# Design review: a helical minibinder for an ArsR-type HTH protein

The target is an HTH arsR-type domain-containing protein from Methylobacteriaceae, and the sequence used may cover only one domain.

Target: MEPSRPFASRRLLRAIEAALGRDGSITPLSLAELPKKMGVLSQEKRFLTFTFLLHAPSALTSQEIAEAIKDQHSNVLRNLHVLTAENLLVVEQDPVTSIYRYAINRITVGQIVAYFTVT

Starting design: GEDEEELIEILKDFLSEEELEKFRKKIKKELKEFKKKFGEEAAEELVEYIKETFEYIKENKEKFEKIGLEPKDILIILGFLLIAVLYYALQ

Predicted complex (target, then binder):
């Protein structure tokens, strides 16, 4: 018998849905999709980078991220590339300055959270 | 506070003492900031939800291990994801 998935109170569930745009539009991540995303996030420097960006109010450049987490810029770029390739981050290029900025992919995060959420 | 210790108790089966101490420090900070912004009752609901999620992962550890996931990695990552998402959601 498979254990039931956890559930949140109605208040928390509504807050999760509002934050993630989940009026039925975010599909939970499948169990088959979890391993690669979790594997990428389990590396210490990538996890530090990712959790820093979870709390960032806006998209940040690789230099800003490197300064904030106190890591070498080349290491930060490598980890940003891996995270972006796995759709855990989004990257935008400023059309005027050509500068790249990175932010959390809220769709992907919502799909991970939705896997664990009960209606 | 006492809330993070409930989470630590579940994690003891999966994490070393060093890993537990790192988790305790980080989660205590996150829960303190959440409590300050959204109040004690909301924080208690969040901790209960995280506990239930941790128990689900613990009870299904073989399912995750079959696909190459270590339960400790899921537990740590998911704990912080839930707090961060709800922090942004509730502003």
């Amino acid at each position: 018998m498979e254990p039931s998935r956890p559930f949140a109170s109605r208040r928390l569930l509504r807050a999760i849905e509002a934050a993630l745009g989940r009026d039925g539009s975010i599909t939970p991540l499948s169990l088959a999709e979890l391993p690669k995303k979790m594997g990428v996030l389990s590396q210490e420097k990538r996890f530090l980078t990712f959790t820093f960006l979870l709390h960032a109010p806006s998209a940040l450049t690789s230099q800003e991220i490197a300064e904030a987490i106190k890591d070498q810029h080349s290491n930060v770029l490598r980890n940003l590339h891996v995270l972006t390739a796995e759709n855990l981050l989004v990257v935008e290029q400023d059309p005027v300055t050509s500068i790249y900025r990175y932010a959390i992919n809220r769709i992907t995060v919502g799909q991970i959270v939705a896997y664990f959420t009960v209606t | 506070g006492e809330d993070e210790e409930e989470l630590i108790e579940i994690l003891k089966d999966f994490l070393s003492e060093e890993e537990l101490e790192k988790f305790r420090k980080k989660i205590k900070k996150e829960l303190k900031e959440f409590k300050k912004k959204f109040g004690e009752e909301a924080a208690e609901e969040l901790v209960e939800y995280i506990k239930e999620t941790f128990e689900y992962i613990k009870e299904n550890k073989e399912k995750f291990e079959k696909i190459g996931l270590e339960p400790k990695d899921i537990l740590i990552i998911l704990g912080f994801l839930l707090i961060a998402v709800l922090y942004y959601a509730l502003q």

The starting design is a 91-residue minibinder with four helices and no settled position on the target. All structures and binding effects described here are computed predictions, not laboratory measurements. Each variant is built on the current lead, initially the starting design, and compared with it. Replacements are always in the binder.

## Binder helix 4 and position 56 of helix 3

L90A shortens a leucine near the end of helix 4, whose target partners cannot yet be assigned. The variant ranks worse. Its placement is also uncertain, so contacts cannot explain the result.

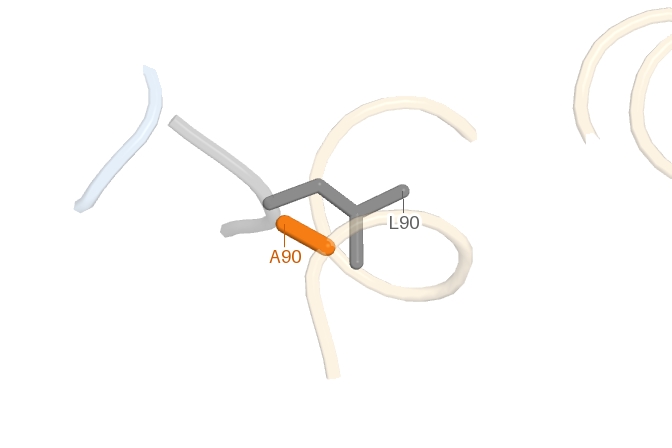
L90A with the old binder laid onto the new pose, old side chain gray and new orange; target residues, blue in close-ups, are too distant to be drawn here. Dashes in these pictures mark polar contacts in a single prediction; the text counts only contacts that most of the models share.

L82V/A89G trims two other helix 4 residues, likewise without defined partners. Predicted affinity falls. No reliable binding mode emerges; both new residues favor helices less than the originals, which may contribute.

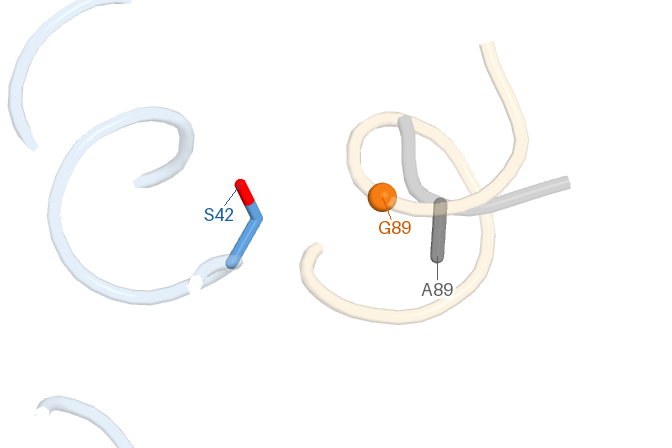
A89G with the old binder laid onto the new pose, shown with target S42.

Y56F removes the hydroxyl from a helix 3 tyrosine with no assignable contacts. It scores below the starting design. The complex remains ill defined and offers no structural explanation.

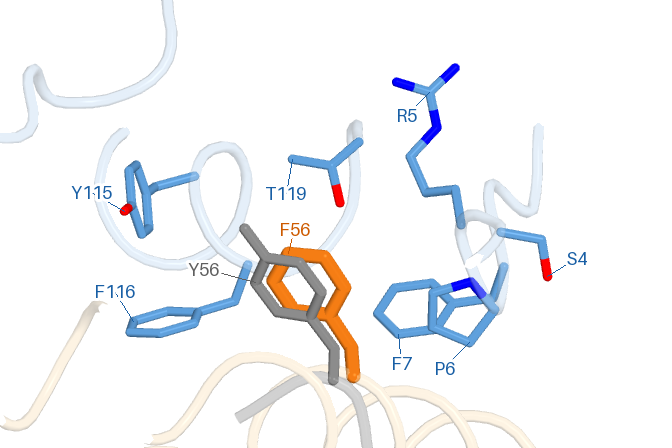
Y56F with target residues including R5, P6, Y115 and F116.

Y56K exchanges the same tyrosine for a flexible, positively charged side chain. Predicted affinity rises, and this becomes the current lead. The binder now adopts a defined position, with helices 3 and 4 against a largely hydrophobic target surface. K56 itself has no consistent partner. Since phenylalanine does not help, removing the ring or adding the charge may favor this arrangement indirectly.

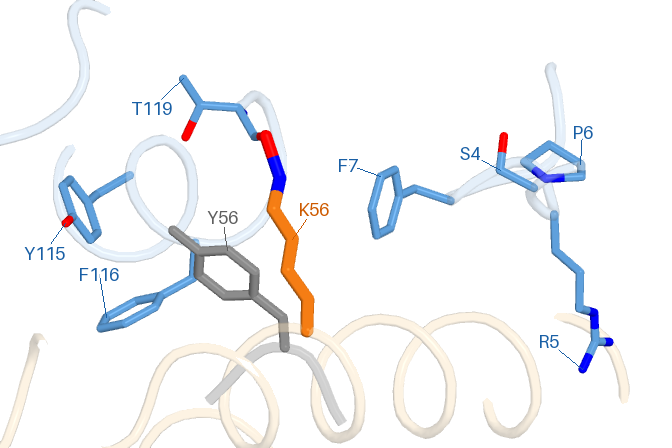
Y56K with target S4 to F7, Y115, F116 and T119.

## The hydrophobic surface around target I16, F47 and F116

I76F/L86M alters helix 4, where I76 grazes target F47 and L86 rests on target I16. The result is a large predicted loss. The binder no longer docks reliably, perhaps because this face cannot accommodate bulkier or longer side chains, though the two effects cannot be separated.

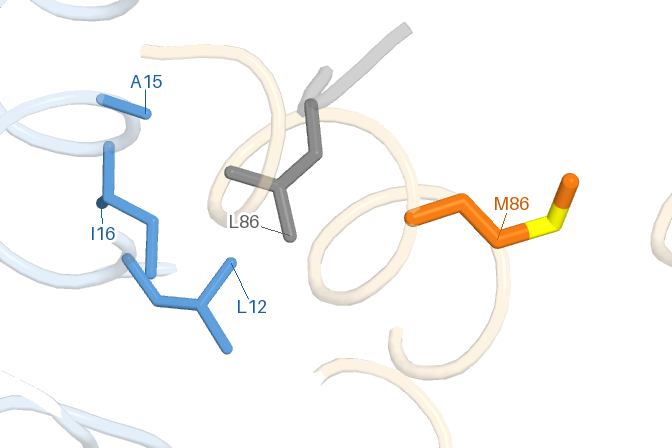
L86M laid onto the earlier design's pose, with target L12, A15 and I16.

I57Y replaces a helix 3 isoleucine that lies against target F116. The variant ranks far worse. Its placement becomes uncertain, suggesting that a large ring with a polar tip fits this nonpolar contact poorly.

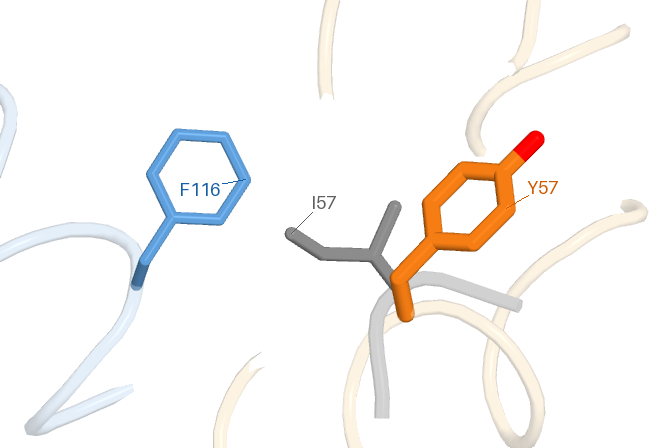
I57Y beside target F116.

T53Q/I74L/A84D changes three contacts: T53 brushes target F116 and T117, I74 sits against M38 and F116, and A84 meets L54. The combination is predicted to be damaging. No defined complex remains, and no single replacement can be blamed.

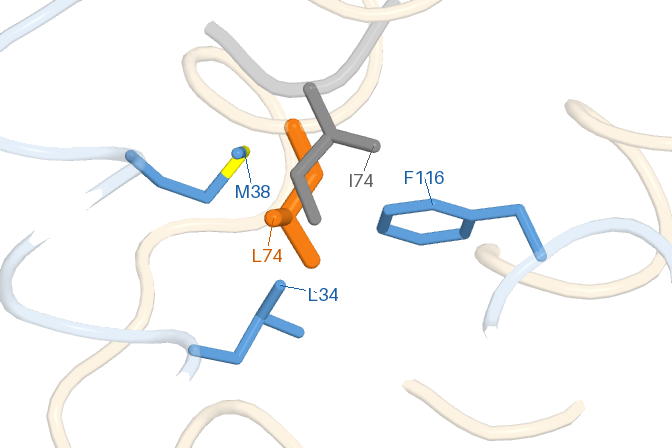
I74L with target L34, M38 and F116.

F80V/L86A shrinks two helix 4 residues, F80 on target F47 and L86 on target I16. Predicted affinity rises sharply, and both replacements join Y56K in the current lead. V80 keeps target F47 and adds T51, while A86 only skims L12 and I16. Elsewhere, binder L46 gains target L12 and binder V85 gains target I16. Smaller side chains plausibly let the helices seat more closely, but the credit belongs to the pair.

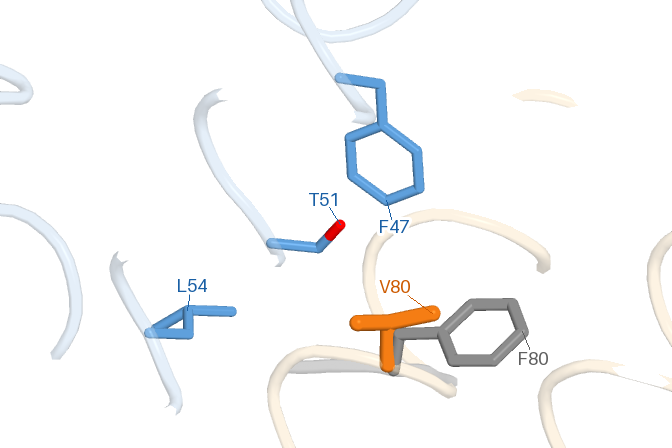
F80V with target F47, T51 and L54.

K22R/L78K changes K22 in helix 2, in slight contact with target E44, and L78 in helix 4, which covers target V113 and F116. It scores far below the current lead. The binder loses its defined position. Burying a charge at 78 is a likelier cause than the conservative change at 22, although neither is tested alone.

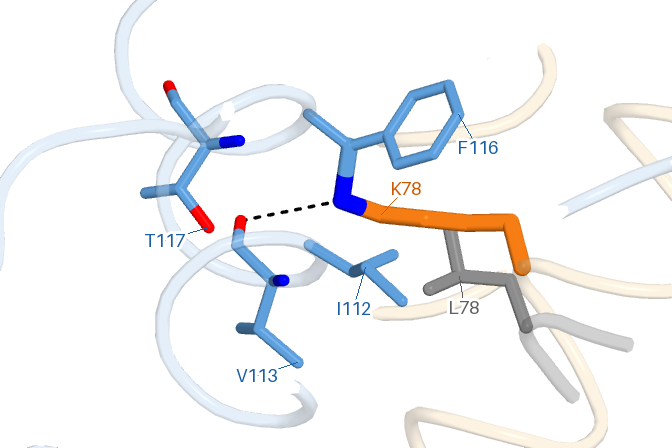
L78K with target I112, V113, F116 and T117.

## The rim near target S9, R106 and T117

T53Q/Y88I replaces the threonine lightly touching target F116 and T117, and a helix 4 tyrosine lying on target A19 and R106. The pair is predicted to be tolerated, ranking about level, and is not carried forward. Q53 packs against target T117 and binder K56 hydrogen-bonds to the F116 backbone, while I88 makes only marginal contact with A19, L54 and R106. A gain at one site may offset a loss at the other.

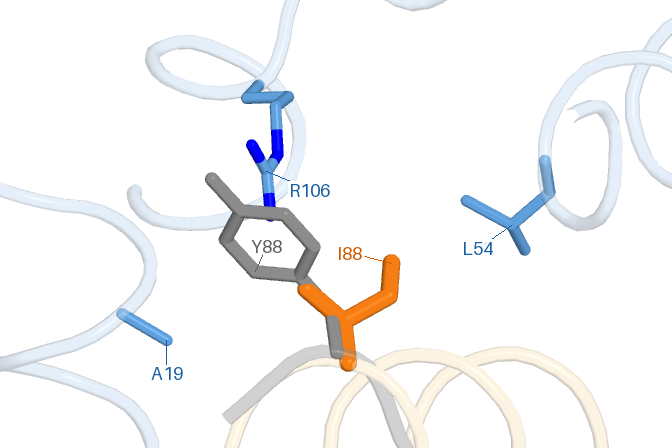
Y88I with target A19, L54 and R106.

K22F/L46A/E48I alters K22, near target E44, and two helix 3 residues: L46, resting on target L12, and E48, grazing target S9. Predicted affinity falls steeply. F22 reaches target F47 and binder K26 hydrogen-bonds to target T51, but A46 scarcely meets L12 and I48 has no stable partner. Weaker packing and the removal of three surface or contact groups may outweigh the additions.

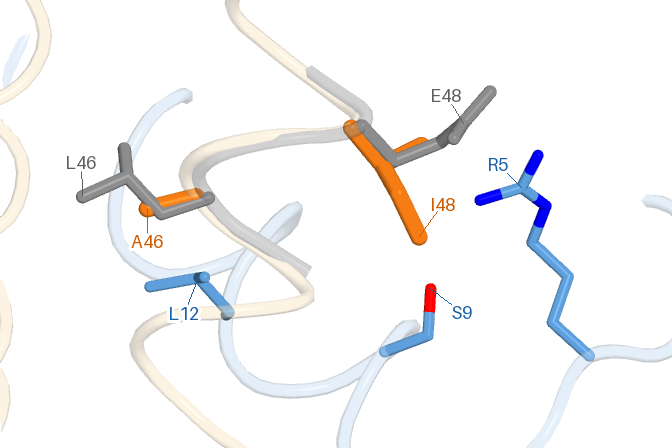
E48I and L46A with target R5, S9 and L12.

I8V/T53Q/A84D changes I8 in helix 1, which has no regular target contact, along with T53, at the edge of target F116 and T117, and A84, on target L54. This combination is predicted to be advantageous and becomes the current lead. D84 retains L54 and forms a salt bridge with target R106, while Q53 packs against T117. Binder K26, E45 and I76 gain target T51, S9 and F47, respectively; binder L46 and Y49 lose L12, and Y49 also loses T117.

The salt bridge is a plausible contributor, but it is not isolated. T53Q and A84D also appear in the earlier predicted loss with I74L, so their value seems to depend on the accompanying replacement or on the F80V/L86A background.

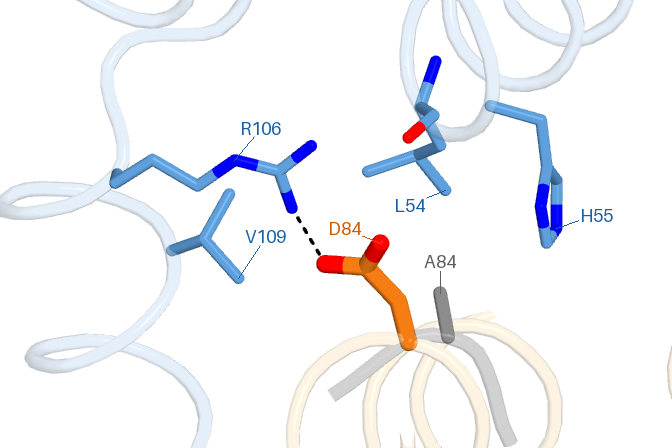
A84D with target L54, H55, R106 and V109.

## The central patch and its borders at target H55 and I16

E30R/E45D/L78F changes E30 in helix 2, hydrogen-bonded to target H55, together with E45, on target S9, and L78, on target V113 and F116. A large predicted loss follows. The binder shifts: R30 loses H55 and only brushes T51, D45 pairs with R5 and meets A8, and F78 keeps the leucine's partners. New contacts form elsewhere with target L34, P35 and H55, but binder K26, Y49 and I74 lose T51, I16 and M38, respectively. The charge reversal or the added bulk may push the binder into a poorer fit.

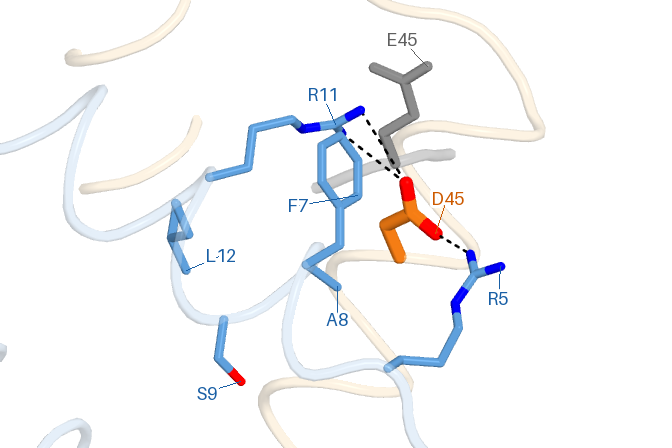
E45D with target residues including R5, A8 and S9.

E30K/L81W/L90F replaces the same partner of target H55 and two leucines: L81, nestled among target F50, L54, V109, I112 and V113, and L90, on target L12. The variant ranks far worse. No dependable placement remains. Tryptophan may overfill the pocket, and reversing the charge at 30 may again contribute.

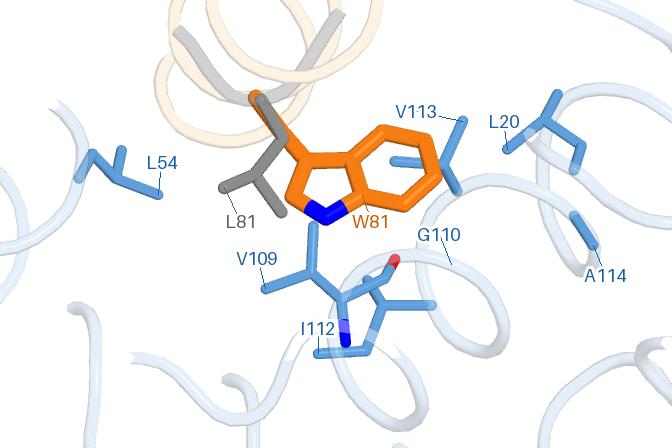
L81W laid onto the earlier design's pose, with target residues including L54, V109, I112 and V113.

Q53N/K56Q/I77W alters Q53, against target T117; K56, hydrogen-bonded to the T117 backbone; and I77, enclosed by target M38, L41, S42 and F47. It is predicted to be strongly damaging. The docking becomes uncertain, possibly because tryptophan crowds its site while the shorter polar residues fall short of T117.

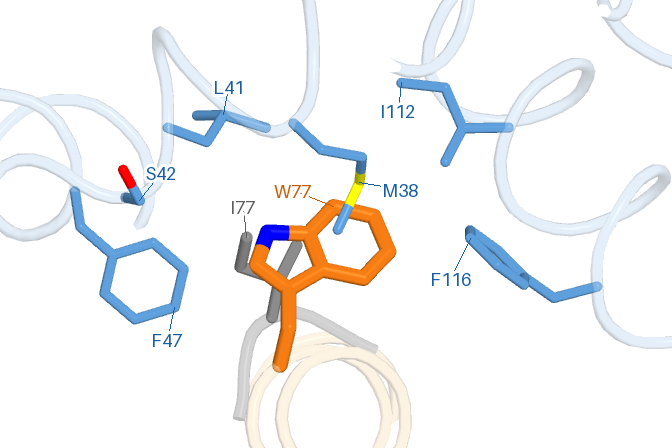
I77W with target residues including M38, L41, S42 and F47.

Y49F/E52D changes two helix 3 residues, Y49 on target L13 and I16, and E52, just reaching target P6. Predicted affinity is essentially unchanged, and the current lead stays. F49 keeps both partners and adds target T117, D52 has no consistent contact, and binder L81 loses target V109. The ring at 49 appears sufficient for this packing without its hydroxyl.

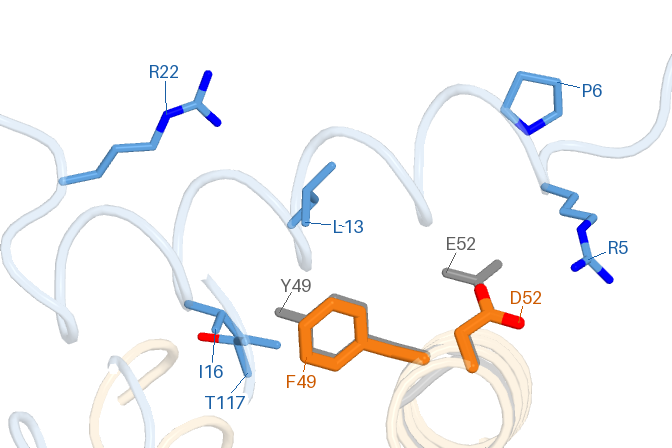
Y49F and E52D with target residues including P6, L13, I16 and T117.

## The interface as a whole

The best design carries I8V/T53Q/Y56K/F80V/A84D/L86A. It ranks far better than the starting design, and its interface is predicted with confidence.

Final design: GEDEEELVEILKDFLSEEELEKFRKKIKKELKEFKKKFGEEAAEELVEYIKEQFEKIKENKEKFEKIGLEPKDILIILGVLLIDVAYYALQ

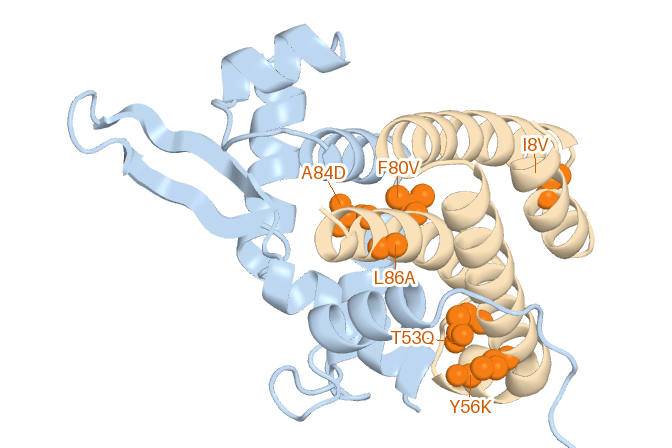
The final complex, target pale blue and binder pale orange, with side chains that differ from the start as orange spheres.

The predictions favor a binder whose helix 4 presents modestly sized aliphatic side chains. Binder I77 fits among target M38, L41, S42 and F47, L78 covers V113 and F116, and L81 fills the pocket around F50, L54 and I112. Binder I57, F64 and I74 add hydrophobic cover for target F116, and either tyrosine or phenylalanine at 49 serves L13 and I16. At binder positions 80 and 86, valine and alanine together are preferred to the larger originals.

Around this core, the favored design makes complementary polar contacts: binder K22 with target E44, K26 with T51, E30 with H55, D84 with R106, and Q53 and K56 with T117. Of these residues, only lysine at 56 is supported by a single replacement.

The predictions argue against tyrosine at binder position 57. With less certainty, because the replacements come in combinations, they also disfavor aromatic bulk at 76, 77, 78 and 81, a buried charge at 78, and a positive charge at 30.